# Exploring mutations in a nanobody against an RNA-binding protein

The target is an RNA-binding protein from Oscillospiraceae, possibly just one domain of it.

Target sequence: MELKGVVAKSAAGHDKDSFYLVVRDDGEFCYIADGRRRKLEKPKRKNKKHLKPTKTVVDVSSVKTDKQLRGILKAFNNSSEED

Starting nanobody, numbered sequentially along the chain: QVQLVESGGGLVQAGGSLRLSCAVSGRTSSSYPTGWFRQAPGKEREFVATISASGIIMLYADSVKGRFTISRDTAKNMVFLQMNSLKIEDTALYYCAVSRRRSNILRDGPEDYAYWGQGTQVTVSS

Predicted complex (target, then binder):
């Protein structure tokens, strides 16, 4: 299952329970960013089995800045108040 | 006032492709998410896909993910649904709809959509 562009929740490690954008998919592994600790210019490599994908897909090529990425993910990290 | 006009429906063999178009008019409609729903006879209206106003955030029903792609031309205020690998089960009247809310949190319930088109028929044959 290809995850590039998918918003996913981390299930393991220091990133556990936070939401990230998958910016690159290399098969067994992918690279995640959130525009905070995991910036777009230095995404973290994660095994796909440690990610819980959502149904939400983002056009990665249109995400240019960490601020924009933080804005996209804000709803997921604060979604308990809306969804 | 918002008007939506769907086009691109038709008869296609299973495994084939169709592209639906939704022309959206009205002063503020370009600021809202727009999506596709479908309804087969005797069934409830079913969510298919929706796209944010910016065109960069999308949500898909599980039954169509990987086969259908929603996209948007914001300059022309057009929304598209590319349907590949069509199955007999995809046969339905397809509606486009404009969300009640401007939020980037995309909704999959018909109750969250305010304006609806008349629909375009998609028929998939064996």
């Amino acid at each position: 299952m290809e995850l590039k562009g998918v918003v996913a929740k981390s299930a393991a490690g220091h990133d556990k329970d936070s939401f990230y954008l998958v910016v690159r998919d290399d098969g067994e592994f992918c690279y995640i960013a959130d525009g905070r600790r995991r910036k777009l210019e230095k995404p973290k490599r994660k095994n796909k089995k440690h990610l819980k994908p959502t149904k939400t897909v983002v056009d990665v090529s249109s995400v240019k800045t960490d601020k924009q990425l933080r804005g996209i993910l804000k709803a997921f990290n604060n979604s308990s108040e809306e969804d | 006032q918002v008007q939506l006009v769907e086009s691109g429906g038709g008869l296609v063999q299973a495994g084939g492709s169709l592209r639906l178009s939704c022309a959206v008019s009205g002063r503020t409609s370009s600021s809202y998410p727009t999506g596709w729903f479908r309804q087969a006879p005797g069934k409830e209206r079913e969510f298919v896909a929706t796209i944010s106003a910016s065109g960069i955030i999308m949500l898909y029903a599980d039954s169509v993910k990987g086969r259908f792609t929603i996209s948007r031309d914001t300059a022309k205020n057009m929304v598209f649904l590319q349907m590949n690998s069509l199955k007999i089960e995809d046969t339905a009247l397809y509606y486009c709809a404009v969300s009640r809310r401007r939020s980037n949190i995309l909704r999959d319930g018909p109750e969250d959509y305010a304006y609806w088109g008349q629909g375009t028929q998609v028929t998939v044959s064996s």

Nothing here is measured: every structure and every effect on binding is a computed prediction.

## 1. Ile56Val and Ile105Glu

The starting binder is the first template, the design against which a variant is judged. Its Ile56, in CDR2, forms a backbone-to-backbone hydrogen bond with target Asp59 and rests against target Ser62. Its Ile105, in CDR3, lies against target Ala75.

Were the binder to take on Ile56Val and Ile105Glu, the predicted result would be a loss of binding. Val56 keeps both contacts, but Glu105 only grazes Ala75. A charged group probably suits that nonpolar spot poorly, though the shorter valine may also contribute. The template stays.

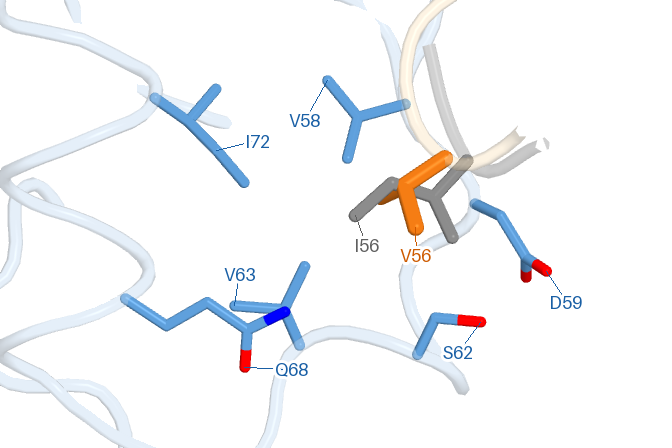
Ile56Val near target Asp59, Ser62 and Ile72, with the old side chain gray, the new one orange and target residues blue. The close-ups each come from a single predicted structure, whose polar contacts are dashed; the description keeps to bonds found in a majority of the models.

## 2. Ile56Pro and Arg107Lys

This variant changes binder Ile56, the partner of target Asp59 and Ser62, along with CDR3's Arg107, which has no lasting target contact.

Grafting Ile56Pro and Arg107Lys onto the template greatly loosens its predicted grip. No reliable placement on the target emerges, and the variant is dropped. Proline restricts the backbone and lacks an amide hydrogen, so it may disturb the pairing with Asp59.

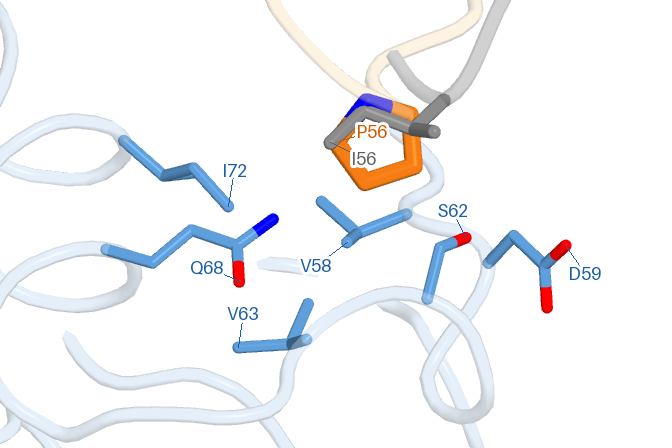
Ile56Pro near target Val58, Asp59 and Ser62.

## 3. Met58Trp and Asn104Ser

Binder Met58, in CDR2, bonds backbone to backbone with target Val57 and also packs against it. Asn104, in CDR3, makes no steady contact.

Relative to the template, Met58Trp with Asn104Ser is predicted to favor complex formation. Trp58 keeps the Val57 contacts and also reaches target Asp59, while Ser104 hydrogen-bonds to the backbone of target Ile72. Binder Ile57 gains packing against target Val58.

The broad indole ring plausibly covers more of the target loop, and the small serine may bring a hydroxyl close to the helix. Either or both could explain the gain. This variant becomes the template.

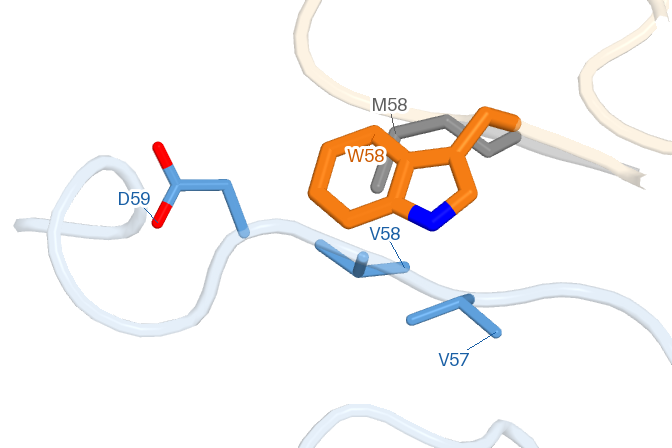
Met58Trp beside target Val57, Val58 and Asp59.

## 4. Ile57Trp and Arg101His

In the new template, CDR2's Ile57 nestles against target Val58 and Ile72, and CDR3's Arg101 forms a salt bridge with target Glu82.

After Ile57Trp and Arg101His, the binder is expected to show a large loss in affinity. Its position on the target becomes uncertain. Tryptophan may fit badly where isoleucine sits, and mostly neutral histidine is a poor substitute in a salt bridge. Neither mutation is kept.

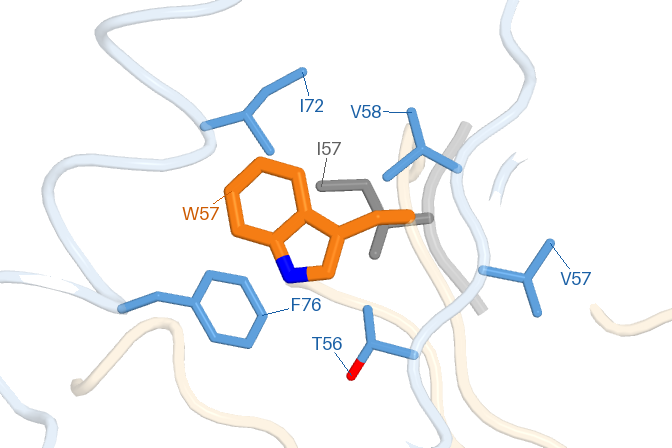
Ile57Trp near target Val58, Ile72 and Phe76.

## 5. Ile57Met and Trp58Val

Binder Ile57 touches target Val58 and Ile72, while its neighbor Trp58 covers target Val57 and Asp59.

With Ile57Met and Trp58Val, predicted affinity falls sharply. Met57 touches target Thr56 and Val58 but no longer Ile72. The binder's new Val58 keeps the backbone bond and packing with target Val57 but misses Asp59. The surviving backbone bond apparently cannot make up for reduced side-chain coverage, and the template stands.

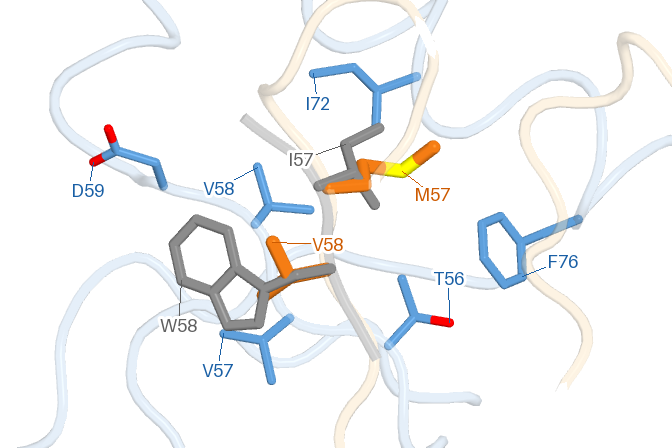
Trp58Val and Ile57Met near target Thr56, Val57, Val58, Asp59 and Ile72.

## 6. Ile56Phe and Ser104Ala

Binder Ile56 meets target Asp59 and Ser62, and Ser104 hydrogen-bonds to the backbone of target Ile72.

Were the binder to adopt Ile56Phe and Ser104Ala, the computed result would be far weaker binding. No trustworthy complex is obtained. Alanine has no hydroxyl to offer, and the phenyl ring may be awkward beside Ser62, but the effects cannot be separated. Both are discarded.

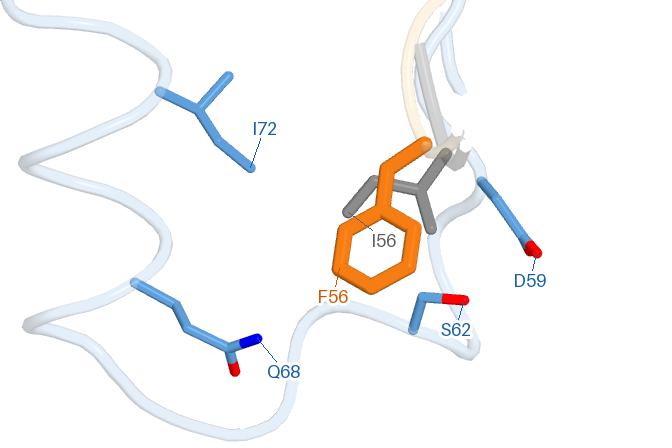
Ile56Phe near target Asp59, Ser62 and Gln68.

## 7. Ile56Val and Ile105Pro

Binder Ile56 sits against target Asp59 and Ser62. Ile105 in this template contacts both Ala75 and Phe76 on the target helix.

Grafting on Ile56Val and Ile105Pro is predicted to weaken the binder's hold severely. The binding arrangement is unresolved, and the template is retained. Because Val56 keeps its contacts in variant 1, suspicion leans toward proline, which could reshape CDR3 and remove nonpolar packing.

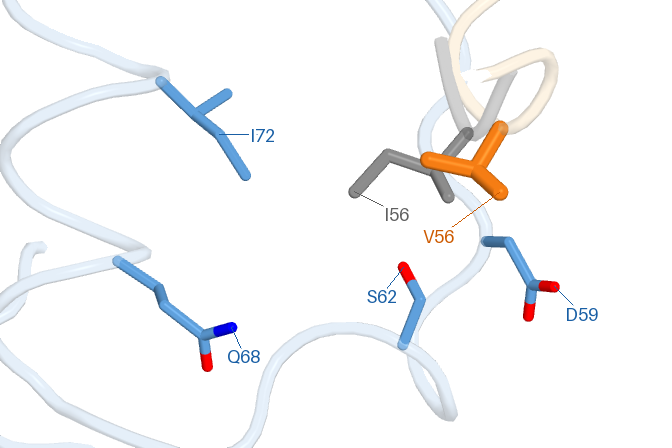
Ile56Val near target Asp59, Ser62 and Ile72.

## 8. Ser104Ile and Arg107Phe

Both positions are in CDR3, where Ser104 bonds to the backbone of target Ile72 and Arg107 has no consistent partner.

Relative to the template, Ser104Ile with Arg107Phe seems to disfavor the modelled complex. Ile104 loses the hydrogen bond and only brushes target Gly71, Ile72 and Ala75. Phe107 finds no steady contact, and binder Ile105 loses target Phe76. Added hydrophobic bulk seems a poor trade for a well-placed hydroxyl, and the variant is set aside.

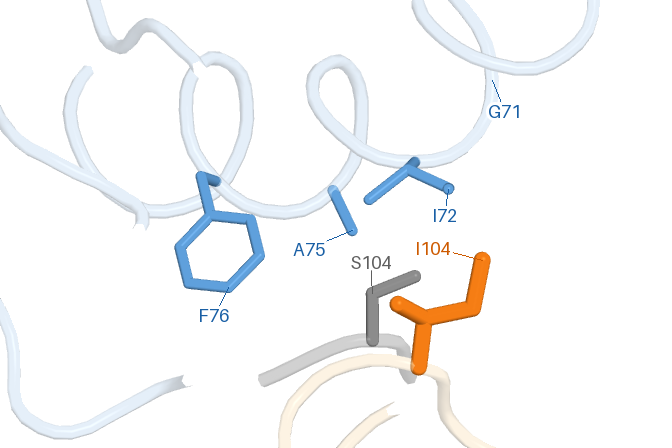
Ser104Ile beside target Gly71, Ile72, Ala75 and Phe76.

## 9. Ser29Asp and Ile56Gly

Binder Ser29, in CDR1, has no stable target contact, whereas Ile56 engages target Asp59 and Ser62.

After Ser29Asp and Ile56Gly, predicted affinity is far below the template's. No dependable pose is found, so neither mutation advances. Glycine removes the side chain that meets Ser62 and may leave the backbone too flexible. The contacts say nothing about Asp29's role.

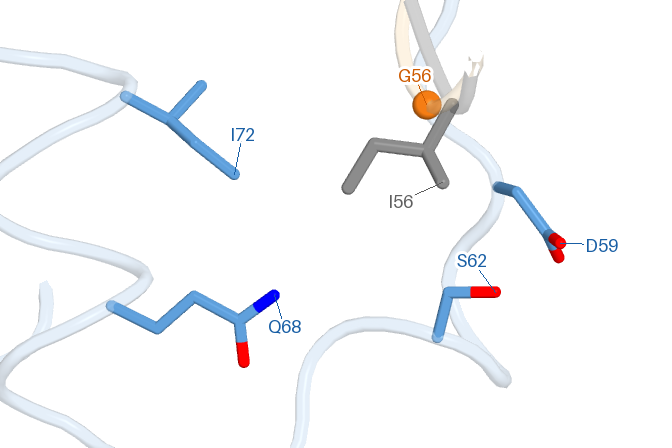
Ile56Gly laid onto the template's pose, near target Asp59 and Ser62.

## 10. Thr34Ile and Leu59His

Binder Thr34, in CDR1, makes no steady contact with the target. Leu59, in CDR2, leans on target Lys55.

With Thr34Ile and Leu59His, the computed affinity rises. His59 still packs against Lys55, Ile34 has no lasting contact, and binder Ser104 now packs against target Ile72 as well as bonding to it.

A polar ring may suit a lysine neighbor, or Ile34 may steady the binder's loops, but the contacts do not settle the cause. Both mutations enter the template.

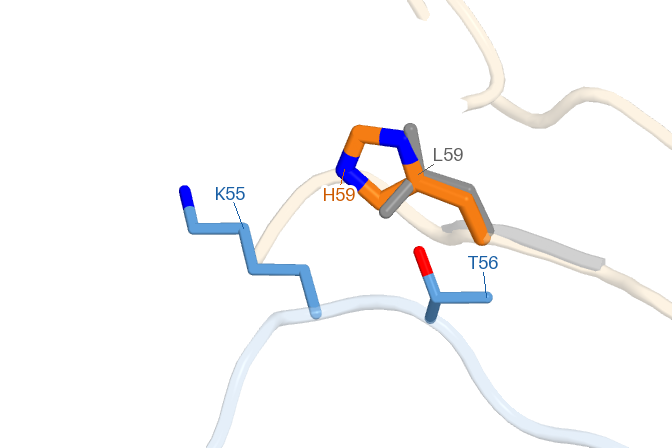
Leu59His beside target Lys55 and Thr56.

## 11. Ile56Arg and Ser104Met

Binder Ile56 contacts target Asp59 and Ser62, and Ser104 fits closely against target Ile72.

Were the binder to carry Ile56Arg and Ser104Met, the expected result would be a major loss of binding. The model cannot place it with confidence, so there is no evidence that arginine pairs with Asp59. Methionine also lacks serine's hydroxyl and may crowd the helix. The template is unchanged.

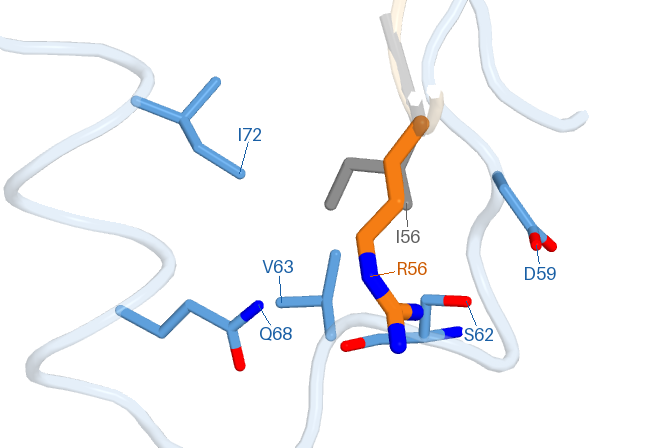
Ile56Arg laid onto the template's pose, near target Asp59, Ser62 and Gln68.

## 12. Ile56Pro and Ser103Gly

Binder Ile56 pairs with the backbone of target Asp59, while CDR3's Ser103 only skims target Ala75.

Grafting Ile56Pro and Ser103Gly onto the template drastically loosens its modelled grip. The complex is poorly defined, and the pair is rejected. Proline may again distort CDR2, although glycine could also make CDR3 floppier.

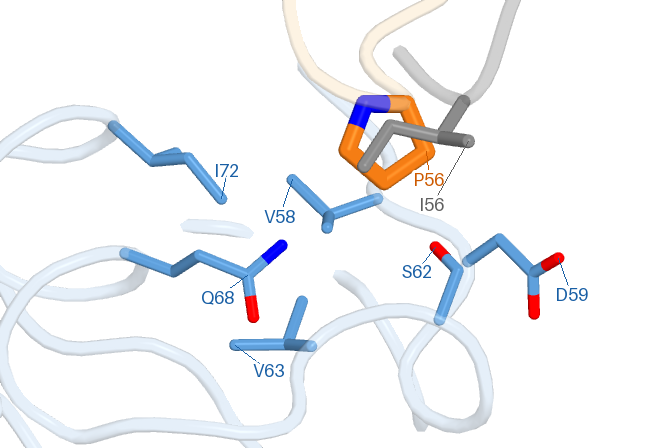
Ile56Pro near target Asp59, Ser62 and Val63.

## 13. Ile57Met and Trp58Ile

Binder Ile57 links target Val58 and Ile72, and Trp58 spans target Val57 and Asp59.

Relative to the template, Ile57Met with Trp58Ile is predicted to strongly disfavor complex formation. No convincing pose results, and neither is kept. As in variant 5, both replacements are nonpolar, which suggests that shape matters as well as hydrophobicity.

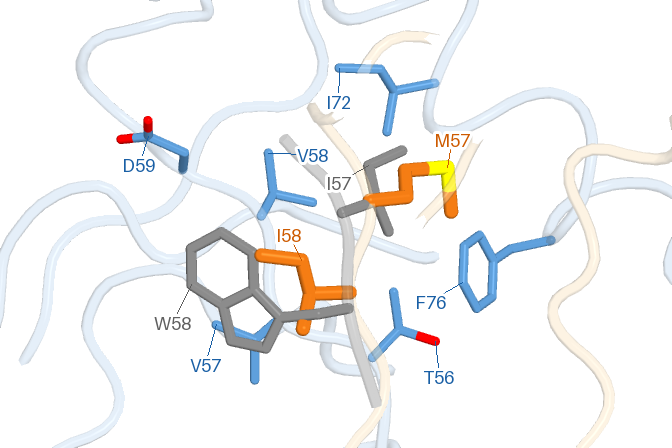
Ile57Met and Trp58Ile near target Val57, Val58, Asp59 and Ile72.

## 14. Ile56Val and Arg107Thr

Binder Ile56 touches target Asp59 and Ser62. In the current template, Arg107 forms a salt bridge with Asp83 at the target's C-terminus.

After Ile56Val and Arg107Thr, the binder shows a steep drop in predicted affinity. Its placement is unreliable, and the template holds. Threonine cannot form the salt bridge, but Val56 appears only in losing variants and may share responsibility.

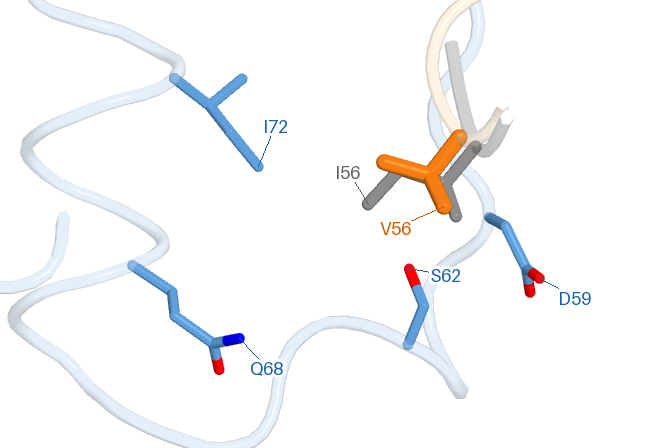
Ile56Val near target Asp59, Ser62 and Gln68.

## 15. Ile57Thr and Ser103Phe

Binder Ile57 lies against target Val58 and Ile72, and Ser103 has a glancing contact with target Ala75.

With Ile57Thr and Ser103Phe, modelled affinity falls a long way. No clear binding mode appears. Threonine retains branching but is smaller and polar, probably a poor match for two nonpolar neighbors, and phenylalanine may crowd CDR3. Neither is carried forward.

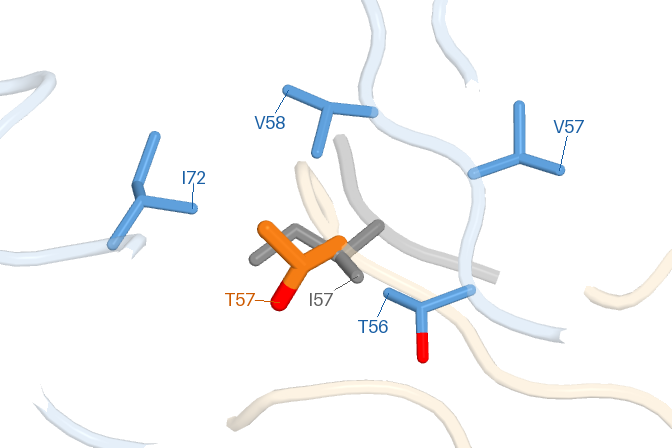
Ile57Thr near target Val58 and Ile72.

## 16. Ile56Pro and Arg107Ser

Binder Ile56 bonds to the backbone of target Asp59, and Arg107 pairs with target Asp83.

Were the binder to take on Ile56Pro and Arg107Ser, the predicted result would be much poorer binding. Its orientation is left in doubt, and the template stays. Proline now accompanies large losses with three different partner mutations, which implicates it, though removing the positive charge could add to the cost.

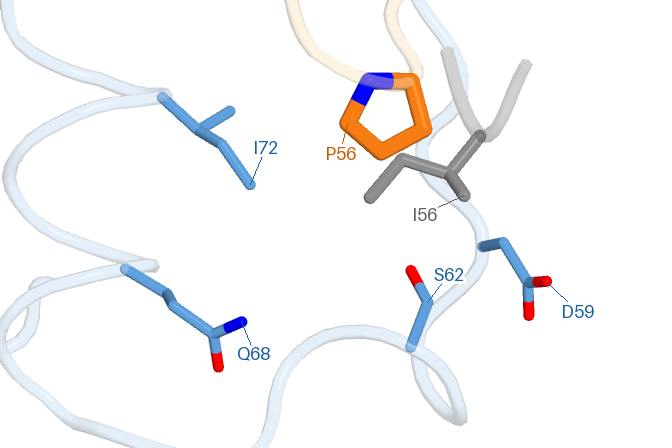
Ile56Pro near target Asp59, Ser62 and Ile72.

## 17. Trp58Met and His59Leu

These mutations restore the starting CDR2. Binder Trp58 covers target Val57 and Asp59, and His59 rests on target Lys55.

Grafting Trp58Met and His59Leu onto the template greatly weakens its predicted hold. Met58 keeps the Val57 contacts but misses Asp59, and Leu59 still touches Lys55. Binder Tyr60 regains a contact with target Val57, but Ile57 loses target Val58 and Ser104 loses both its bond and its packing with target Ile72.

The Trp58 and His59 pair therefore seems to help seat CDR3 too, since serine alone does not secure those contacts. The template stands.

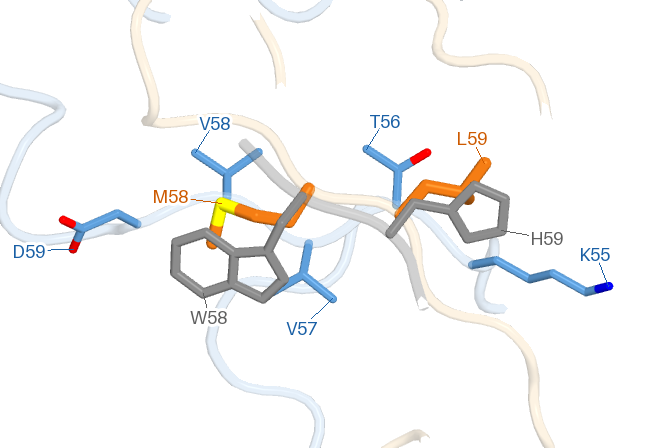
Trp58Met and His59Leu beside target Lys55, Val57 and Asp59.

## The resulting design

Variant 10 is the best overall, carrying Thr34Ile, Met58Trp, Leu59His and Asn104Ser. It is predicted to bind far better than the starting nanobody, with moderate confidence in the modelled interface.

Final sequence: QVQLVESGGGLVQAGGSLRLSCAVSGRTSSSYPIGWFRQAPGKEREFVATISASGIIWHYADSVKGRFTISRDTAKNMVFLQMNSLKIEDTALYYCAVSRRRSSILRDGPEDYAYWGQGTQVTVSS

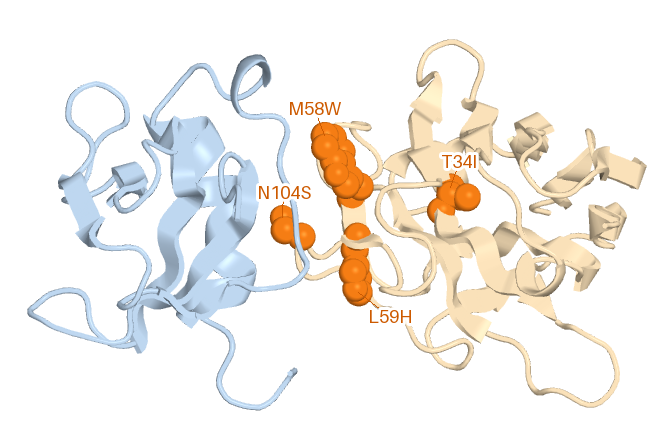
The whole final complex, with the target pale blue, the binder pale orange and side chains that differ from the start as orange spheres.

## What the target wants

The predictions favor a CDR2 that pairs backbone to backbone with target Val57 and Asp59. The preferred binder side chains are isoleucine at 56 against target Ser62, isoleucine at 57 against target Val58 and Ile72, and a broad tryptophan at 58 over target Val57 and Asp59. Binder His59 and framework Asp62 meet target Lys55 through packing and a salt bridge, respectively.

In CDR3, they favor a small hydroxyl-bearing residue at 104 for the backbone of target Ile72, and a nonpolar isoleucine at 105 for target Ala75 and Phe76. Arg107 supplies a positive charge for target Asp83, though that bridge is absent in earlier templates.

They weigh against replacing binder Ile56 or Ile57, shrinking Trp58, removing the hydroxyl at 104, placing proline at 56 or 105, and putting a negative charge at 105. Every variant changes two residues at once, so these preferences are inferred from recurring patterns, with no single mutation tested alone.